User: What is the target, and where does the binder sit on it?

Advisor: It is thioredoxin from Wallemia mellicola, a small redox protein. The binder, an antibody Fv, sits over the region of its active-site motif, where loops meet helices.

User: The target sequence is: MTEIVHVKDLEQFKTLVGSSKPTIVKAEAEWCGPCKMIAPIVKKLADATPQVQFISFDVDEASDIAEALSIRSMPTFFLYKSGEKIDQFSGATPPQVQAFVKKAAELVQ

The starting heavy chain (HC) and light chain (LC) are: VH: QVQLTESGPGLVAPSQSLSITCTVSGFSLTDYIVHWVRQPPGKGLEWLVVISLDDDKYYNSALKSRLSISKDNSKSQVFLKMNSLQTDDTAMYYCAREHAMDYWGQGTTLTVSS VL: DIELTQSPATLSVTPGDSVSLSCRASQSVKKALHWYQQKSHESPRLLIKYASERFSGIPSRFSGSGSGTDFTLSINSVETEDFGMYFCQQSLKFPYTFGGGTKLEIK

In silico complex, binder last:
């Protein structure tokens, strides 16, 4: 069972995405309906993909992270490896998230 | 073009059951949620029920015991059933897409009368 | 359930007037508050989503503001096609709820 780490500050964020393990980041908000609707699907994908790290942050809770990443719509997903942003997309359909997780898993060496 | 279309029986006797269908086009029910909303004549809007992307269901608190919702993704259809109809269930019934409901059907009128 | 109270119930104006419609939530809905217009014999039409984001194709004379419990829909220089009913709706938590509406009518 893979835990999705909820990040609250920029220093913690930088530490986690610095991992050599591919990291998927979900930017979300409590008031974002699509964020809540896709969450169970993200959890299922995280549980099935233990080789990839999953983290999330709430844009209202972690405004410094939201500003640093220039969040303009939600949800937005980012893919990191070794501190480098590899990809991102904004959207909440199951096929989009599944494809993004597959891309992250393909980076595992 | 996103389109939603409701179809239903029009006139139903009290104590009977209602079945209404929302047929959608221009988007997939695997990607977007669809709600049911009703409006009694001359009155406001009342949210009824939704089925989520992973098939969880959420209901109007006062009507939960009488409502059911299902969908068929391959037919692009969402189904509403309401049991034990009374005259105050007379209303226009709409289906609408998303959380901020960006697209609505034209509505179908249900009259419950003996 | 989160109750939405709209005021005033009726607003009588002359074309060209600027108006504000109020929606008050019984508890915070943060920014999950949306505005709809409904003209006679028509389906509702989304105007503003998430408190202040104008939906595609909506004229710039419509604007929204607020967060938490107090929200305002503003119409700058009302036009004749703007008369009708206006509803607010929250999407913070299920069950979703609508306000009772404000009727905008010609004076």
């Amino acid at each position: 069972m893979t835990e999705i780490v909820h990040v609250k500050d920029l220093e913690q964020f930088k530490t986690l995405v610095g991992s050599s393990k591919p990291t998927i980041v979900k930017a979300e908000a409590e008031w974002c309906g699509p964020c809540k609707m896709i969450a169970p699907i993200v959890k299922k994908l995280a549980d099935a993909t233990p080789q990839v790290q999953f983290i999330s942050f709430d844009v209202d809770e972690a405004s410094d992270i939201a500003e640093a990443l220039s969040i303009r719509s939600m949800p937005t997903f980012f893919l990191y490896k070794s501190g480098e942003k590899i990809d991102q997309f904004s959207g909440a359909t199951p096929p989009q998230v599944q494809a993004f997780v597959k891309k992250a898993a393909e980076l595992v060496q | 073009q996103v389109q939603l279309t409701e179809s239903g029986p029009g006139l139903v006797a009290p104590s009977q059951s209602l079945s209404i269908t929302c047929t959608v086009s221009g988007f997939s029910l695997t990607d977007y949620i669809v709600h049911w909303v009703r409006q009694p004549p001359g009155k406001g809007l009342e949210w009824l029920v939704v089925i989520s992307l992973d098939d969880d269901k959420y209901y109007n608190s006062a009507l939960k015991s009488r409502l059911s919702i299902s969908k068929d993704n391959s037919k692009s259809q969402v189904f509403l059933k309401m049991n034990s109809l009374q005259t105050d269930d007379t209303a226009m019934y709409y289906c609408a897409r998303e959380h901020a409901m960006d697209y609505w059907g034209q509505g179908t009128t249900l009259t419950v009368s003996s | 359930d989160i109750e939405l109270t709209q005021s005033p119930a009726t607003l009588s104006v002359t074309p060209g007037d600027s108006v504000s419609l109020s929606c008050r939530a019984s508890q915070s809905v943060k920014k999950a508050l949306h505005w709809y217009q409904q003209k006679s014999h028509e389906s509702p039409r989304l105007l503003i989503k998430y408190a202040s984001e104008r939906f595609s194709g909506i004229p710039s004379r419509f604007s929204g503001s607020g967060s938490g419990t107090d929200f305002t829909l503003s119409i700058n220089s009302v036009e004749t096609e703007d008369f009708g009913m206006y509803f607010c709706q929250q999407s913070l938590k299920f069950p979703y709820t609508f306000g009772g509406g404000t009727k905008l009518e010609i004076k």

How should I read the results?

Advisor: Every structure and every effect on binding here is computed, not measured. Residues are numbered sequentially along each chain, without an antibody numbering scheme. Each trial is compared with the incumbent, the best design so far.

User: LC Leu92, in CDR-L3, touches target Glu30 and Trp31, and its backbone hydrogen-bonds to target Lys36. If the incumbent acquires L92N, which way does binding move?

Advisor: Sharply downward, the prediction says. The variant has no reliable placement on the target. A polar amide probably makes a poor substitute for leucine against the tryptophan ring.

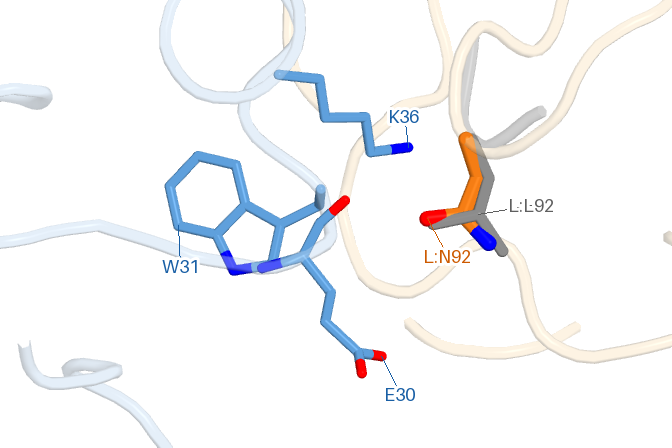
LC L92N with target Glu30, Trp31 and Lys36, with the old side chain gray, the new one orange and target residues blue. Throughout, dashed lines are the polar contacts of just the one model drawn; only those that persist from model to model count as bonds in the text.

User: HC Glu98, in CDR-H3, has no consistent target contact. Is the interaction likely to be reinforced by E98D?

Advisor: No, it is predicted to be undermined, and the docking becomes uncertain. The contacts do not explain why shortening this acid matters.

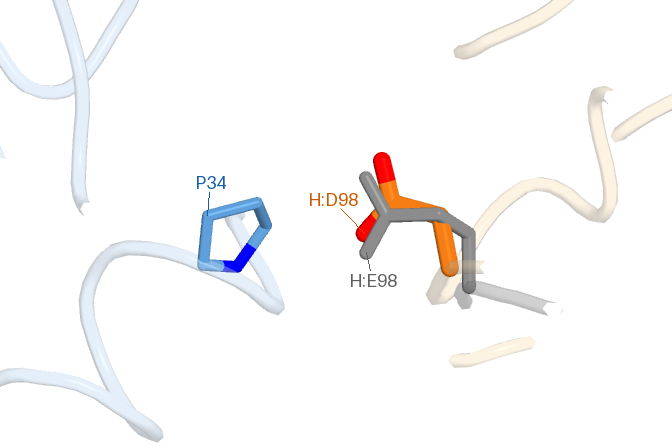
HC E98D with target Pro34.

User: HC His99, in CDR-H3, rests against target Gly33, Pro34 and Met37. Explain what H99F does to binding.

Advisor: It leaves predicted binding about unchanged. Phenylalanine meets the same residues, suggesting that either flat ring suits this nonpolar patch. Elsewhere, HC Ser52 loses touch with target Met37, and the hydrogen bond from LC Leu92 disappears. His99 stays.

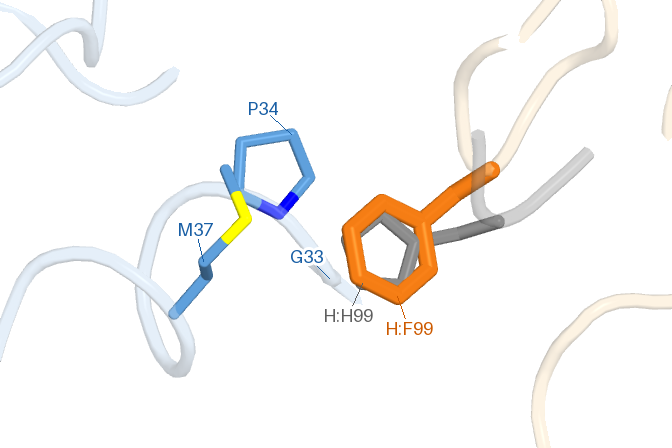
HC H99F with target Gly33, Pro34 and Met37.

User: HC Asp54, in CDR-H2, touches target Pro40. Does D54F render the binder less effective?

Advisor: Yes, far less effective in the prediction, with no trustworthy bound arrangement. A bulky hydrophobic ring may not fit where the small acid lies, or may disturb the loop.

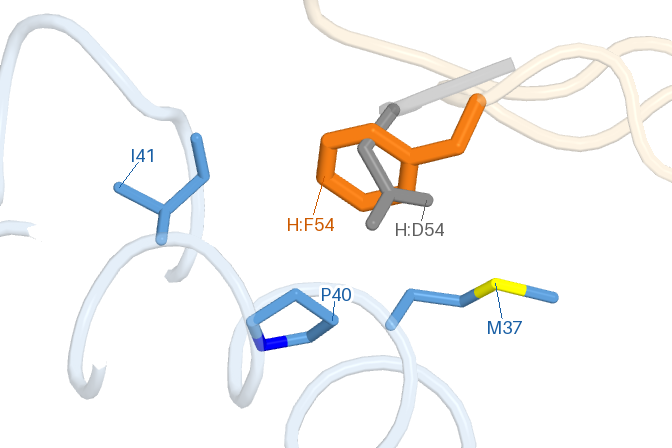
HC D54F with target Met37, Pro40 and Ile41.

User: HC Ser52, in CDR-H2, lies against target Met37. With S52Y, which direction does binding take?

Advisor: Steeply upward, as modelled, and this variant becomes the incumbent. Tyrosine also meets Met37, and its broad ring plausibly covers the sulfur-containing side chain better than serine can. LC Glu53 gains contact with target Ser73, while HC Ile33 largely withdraws from Met37 and the hydrogen bond from LC Leu92 is lost.

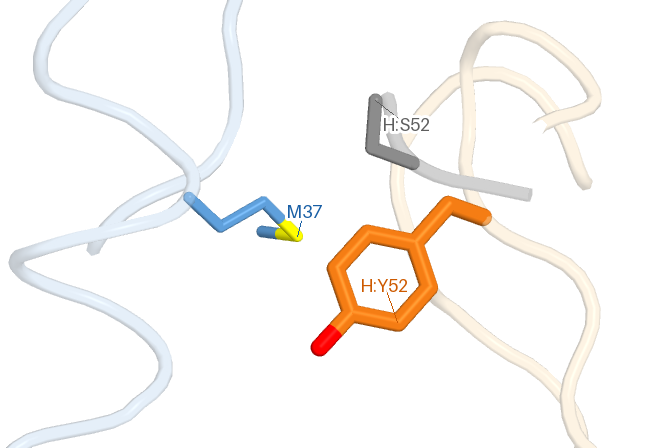
HC S52Y with target Met37.

User: HC Ile33, in CDR-H1, now only grazes target Met37. Is I33L likely to reinforce the interaction?

Advisor: No, the prediction has it weakened. Leucine does make fuller contact with Met37, so an added contact is no guarantee of improvement. Isoleucine's branching may better support the neighboring binder residues.

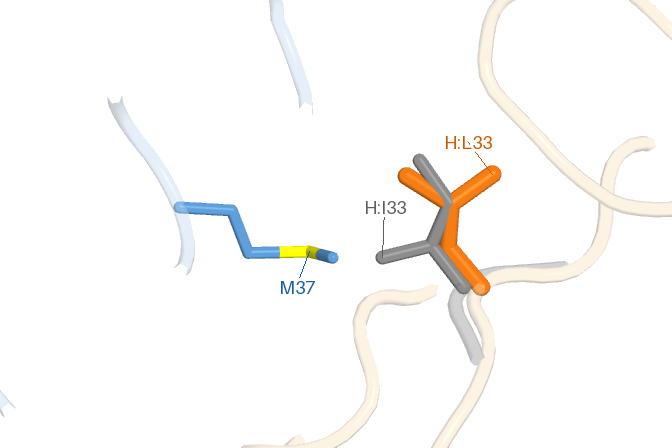
HC I33L with target Met37.

User: LC Glu53, in CDR-L2, touches target Ser73. What does E53Q do to binding?

Advisor: It severely impairs predicted binding, and no dependable pose emerges. Glutamine keeps the size but removes the charge, so the charge probably matters. Attraction to nearby target Arg72 could be the reason, though the incumbent shows no salt bridge there.

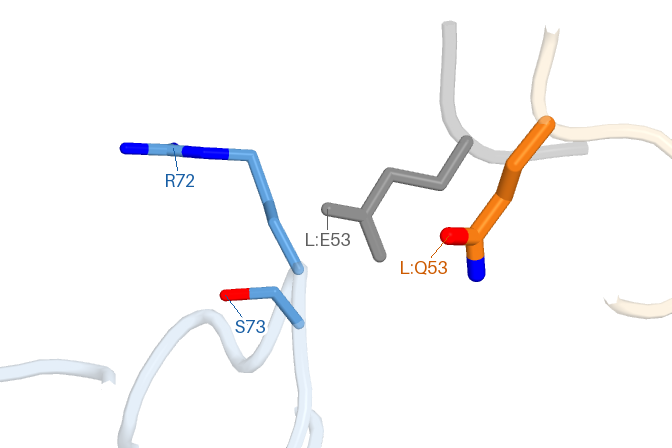
LC E53Q with target Arg72 and Ser73.

User: HC Tyr32, in CDR-H1, leans on target Thr93. Does Y32G make the binder less effective?

Advisor: Yes, it is predicted to be much less effective, and its position on the target becomes unclear. Glycine removes the ring and frees the backbone, so lost packing and a looser loop could both contribute.

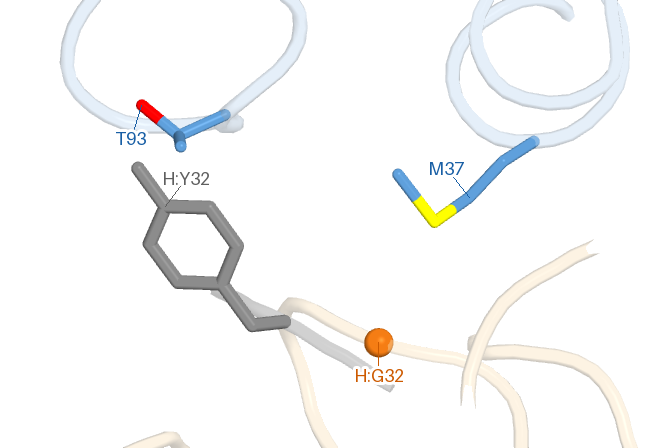
HC Y32G with target Met37 and Thr93.

User: LC Lys30, in CDR-L1, forms a salt bridge with target Glu30 and lies along target Trp31. Supposing it takes K30T, where does binding go?

Advisor: Far downward in the prediction, with no well-defined complex. Threonine is short and neutral, so it presumably supplies neither the charge pairing nor the long hydrocarbon stem against the ring.

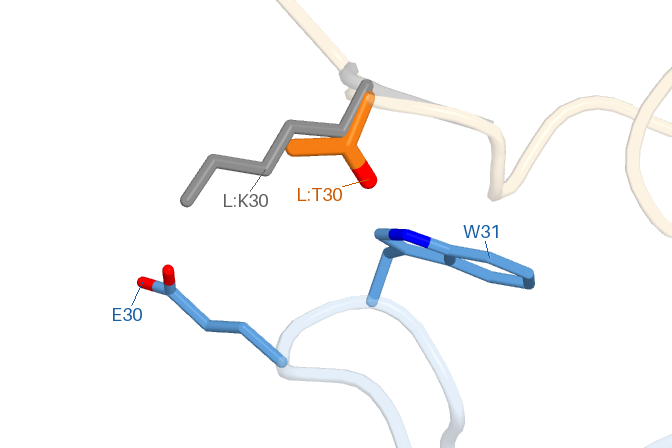
LC K30T, laid onto the earlier design's pose, with target Glu30 and Trp31.

User: In the incumbent carrying S52Y, HC Glu98 brushes target Pro34. Is the interaction likely to be reinforced by E98D here?

Advisor: Yes, it is predicted to be reinforced, and the incumbent now carries HC S52Y + E98D. Aspartate makes no lasting target contact, so the contacts offer no clear explanation. The same edit is unfavorable in the starting design, which suggests that its effect depends on the interface formed with Tyr52.

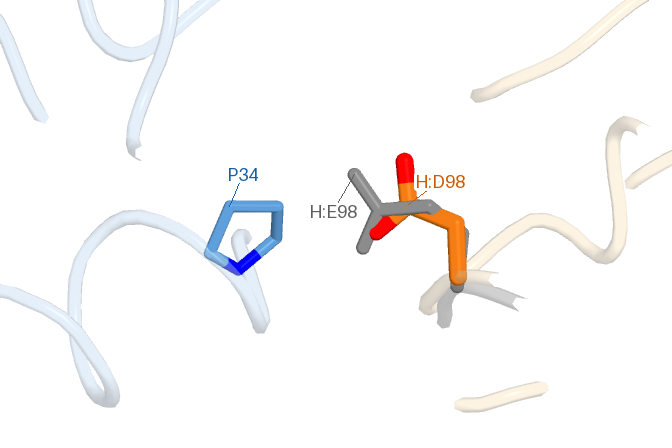
HC E98D with target Pro34.

User: HC Asp56, in CDR-H2, makes no regular contact with the target. Explain the effect of D56K.

Advisor: Predicted binding stays about the same. Lysine also remains clear of the target, which is probably why the charge reversal is tolerated. The edit is not kept.

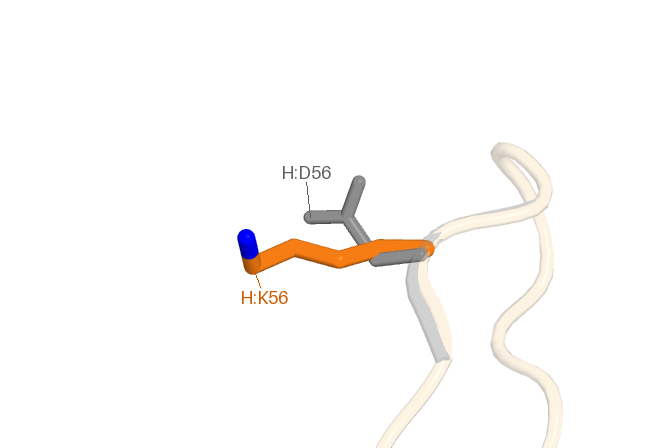
HC D56K, with no target residue close enough to be drawn.

User: HC Leu53, in CDR-H2, touches both target Met37 and target Pro94. Is the binder less effective with L53V?

Advisor: Yes, much less, according to the prediction. Valine keeps Met37 but loses Pro94. It is still hydrophobic, so the likely problem is that it is too short to span the two.

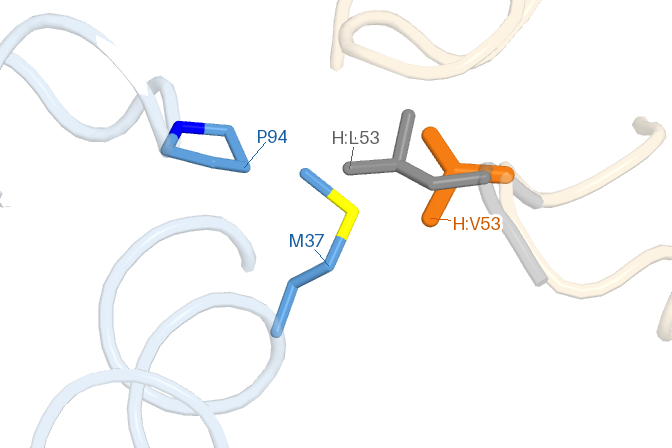
HC L53V with target Met37 and Pro94.

User: LC Lys31, in CDR-L1, sits against target Trp31. If the incumbent gains K31R, how does binding move?

Advisor: Hardly at all; the prediction stays flat. Arginine keeps the Trp31 contact, and either long, positive side chain seems to suit the aromatic ring. Lys31 stays.

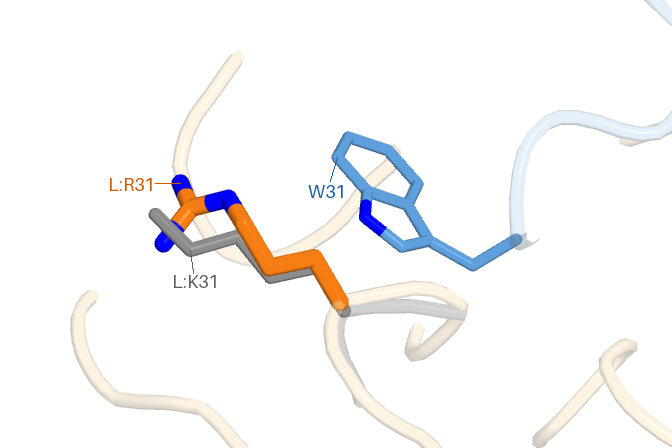
LC K31R with target Trp31.

User: LC Tyr50, in CDR-L2, also meets target Trp31. Is Y50E likely to strengthen the interaction?

Advisor: No, it is predicted to weaken it greatly. Glutamate still touches Trp31, but an acid probably replaces ring-to-ring packing poorly. The wider interface shifts too: HC Asp31, Tyr32 and His99 lose target Pro95, Thr93 and Met37, respectively. New contacts of HC Ile33 with target Met37 and LC Ala32 with target Trp31 do not compensate.

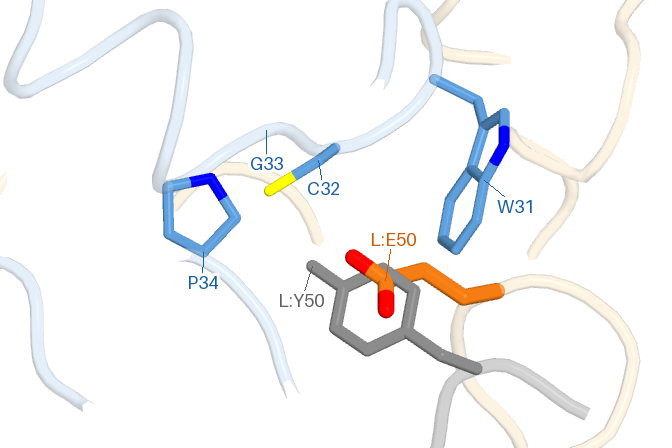
LC Y50E with target Trp31, Cys32, Gly33 and Pro34.

User: HC Ala100, in CDR-H3, has no persistent target contact. What does A100S do to binding?

Advisor: It leaves predicted binding essentially as it is. Serine does not engage the target either, so its hydroxyl apparently adds little. Ala100 stays.

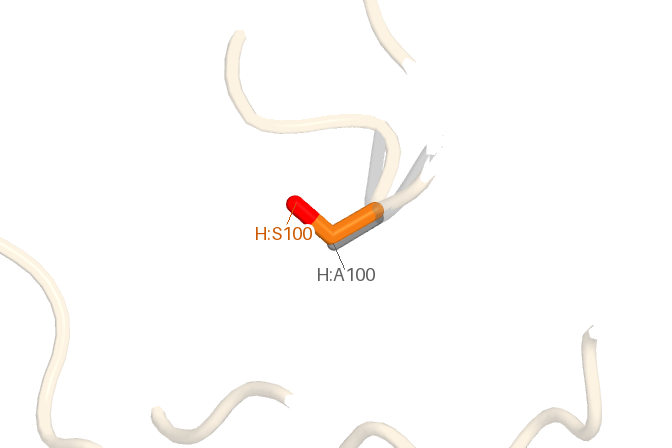
HC A100S, with no target residue close enough to be drawn.

User: Which design is best overall?

Advisor: The one carrying HC S52Y + E98D. It is predicted to bind far better than the start, and its interface is modelled with confidence.

Its sequences are: VH: QVQLTESGPGLVAPSQSLSITCTVSGFSLTDYIVHWVRQPPGKGLEWLVVIYLDDDKYYNSALKSRLSISKDNSKSQVFLKMNSLQTDDTAMYYCARDHAMDYWGQGTTLTVSS VL: DIELTQSPATLSVTPGDSVSLSCRASQSVKKALHWYQQKSHESPRLLIKYASERFSGIPSRFSGSGSGTDFTLSINSVETEDFGMYFCQQSLKFPYTFGGGTKLEIK

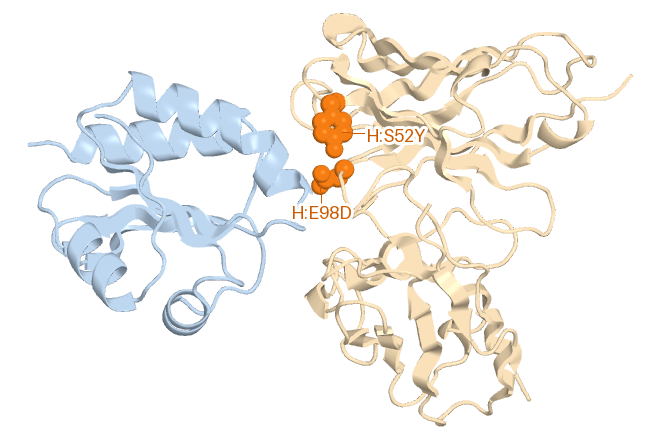
The whole final complex, with the target pale blue, the binder pale orange and the side chains changed by HC S52Y + E98D as orange spheres.

User: What does this target want from a binder?

Advisor: The predictions favor close cover of two hydrophobic target residues, Trp31 and Met37.

Around Trp31, they favor an aromatic ring at LC 50, hydrophobic leucine at LC 92, and lysine or arginine at LC 31. Lysine at LC 30 both touches the ring and pairs with target Glu30.

Around Met37, they favor tyrosine at HC 52 and a leucine at HC 53 that also reaches target Pro94. Histidine or phenylalanine at HC 99 covers Met37 along with target Gly33 and Pro34.

At the edges, HC Asp31 and Tyr32 meet target Thr93, and the acidic LC Glu53 meets target Ser73. Aspartate is preferred at HC 98, but only in the design with Tyr52. HC 56 and 100 tolerate the edits tried without gaining from them.

The predictions argue against replacing LC Leu92 or Tyr50 with an amide or acid, neutralizing LC Lys30 or Glu53, trimming HC Tyr32 or Leu53, putting a bulky ring at HC 54, or trading HC Ile33 for leucine.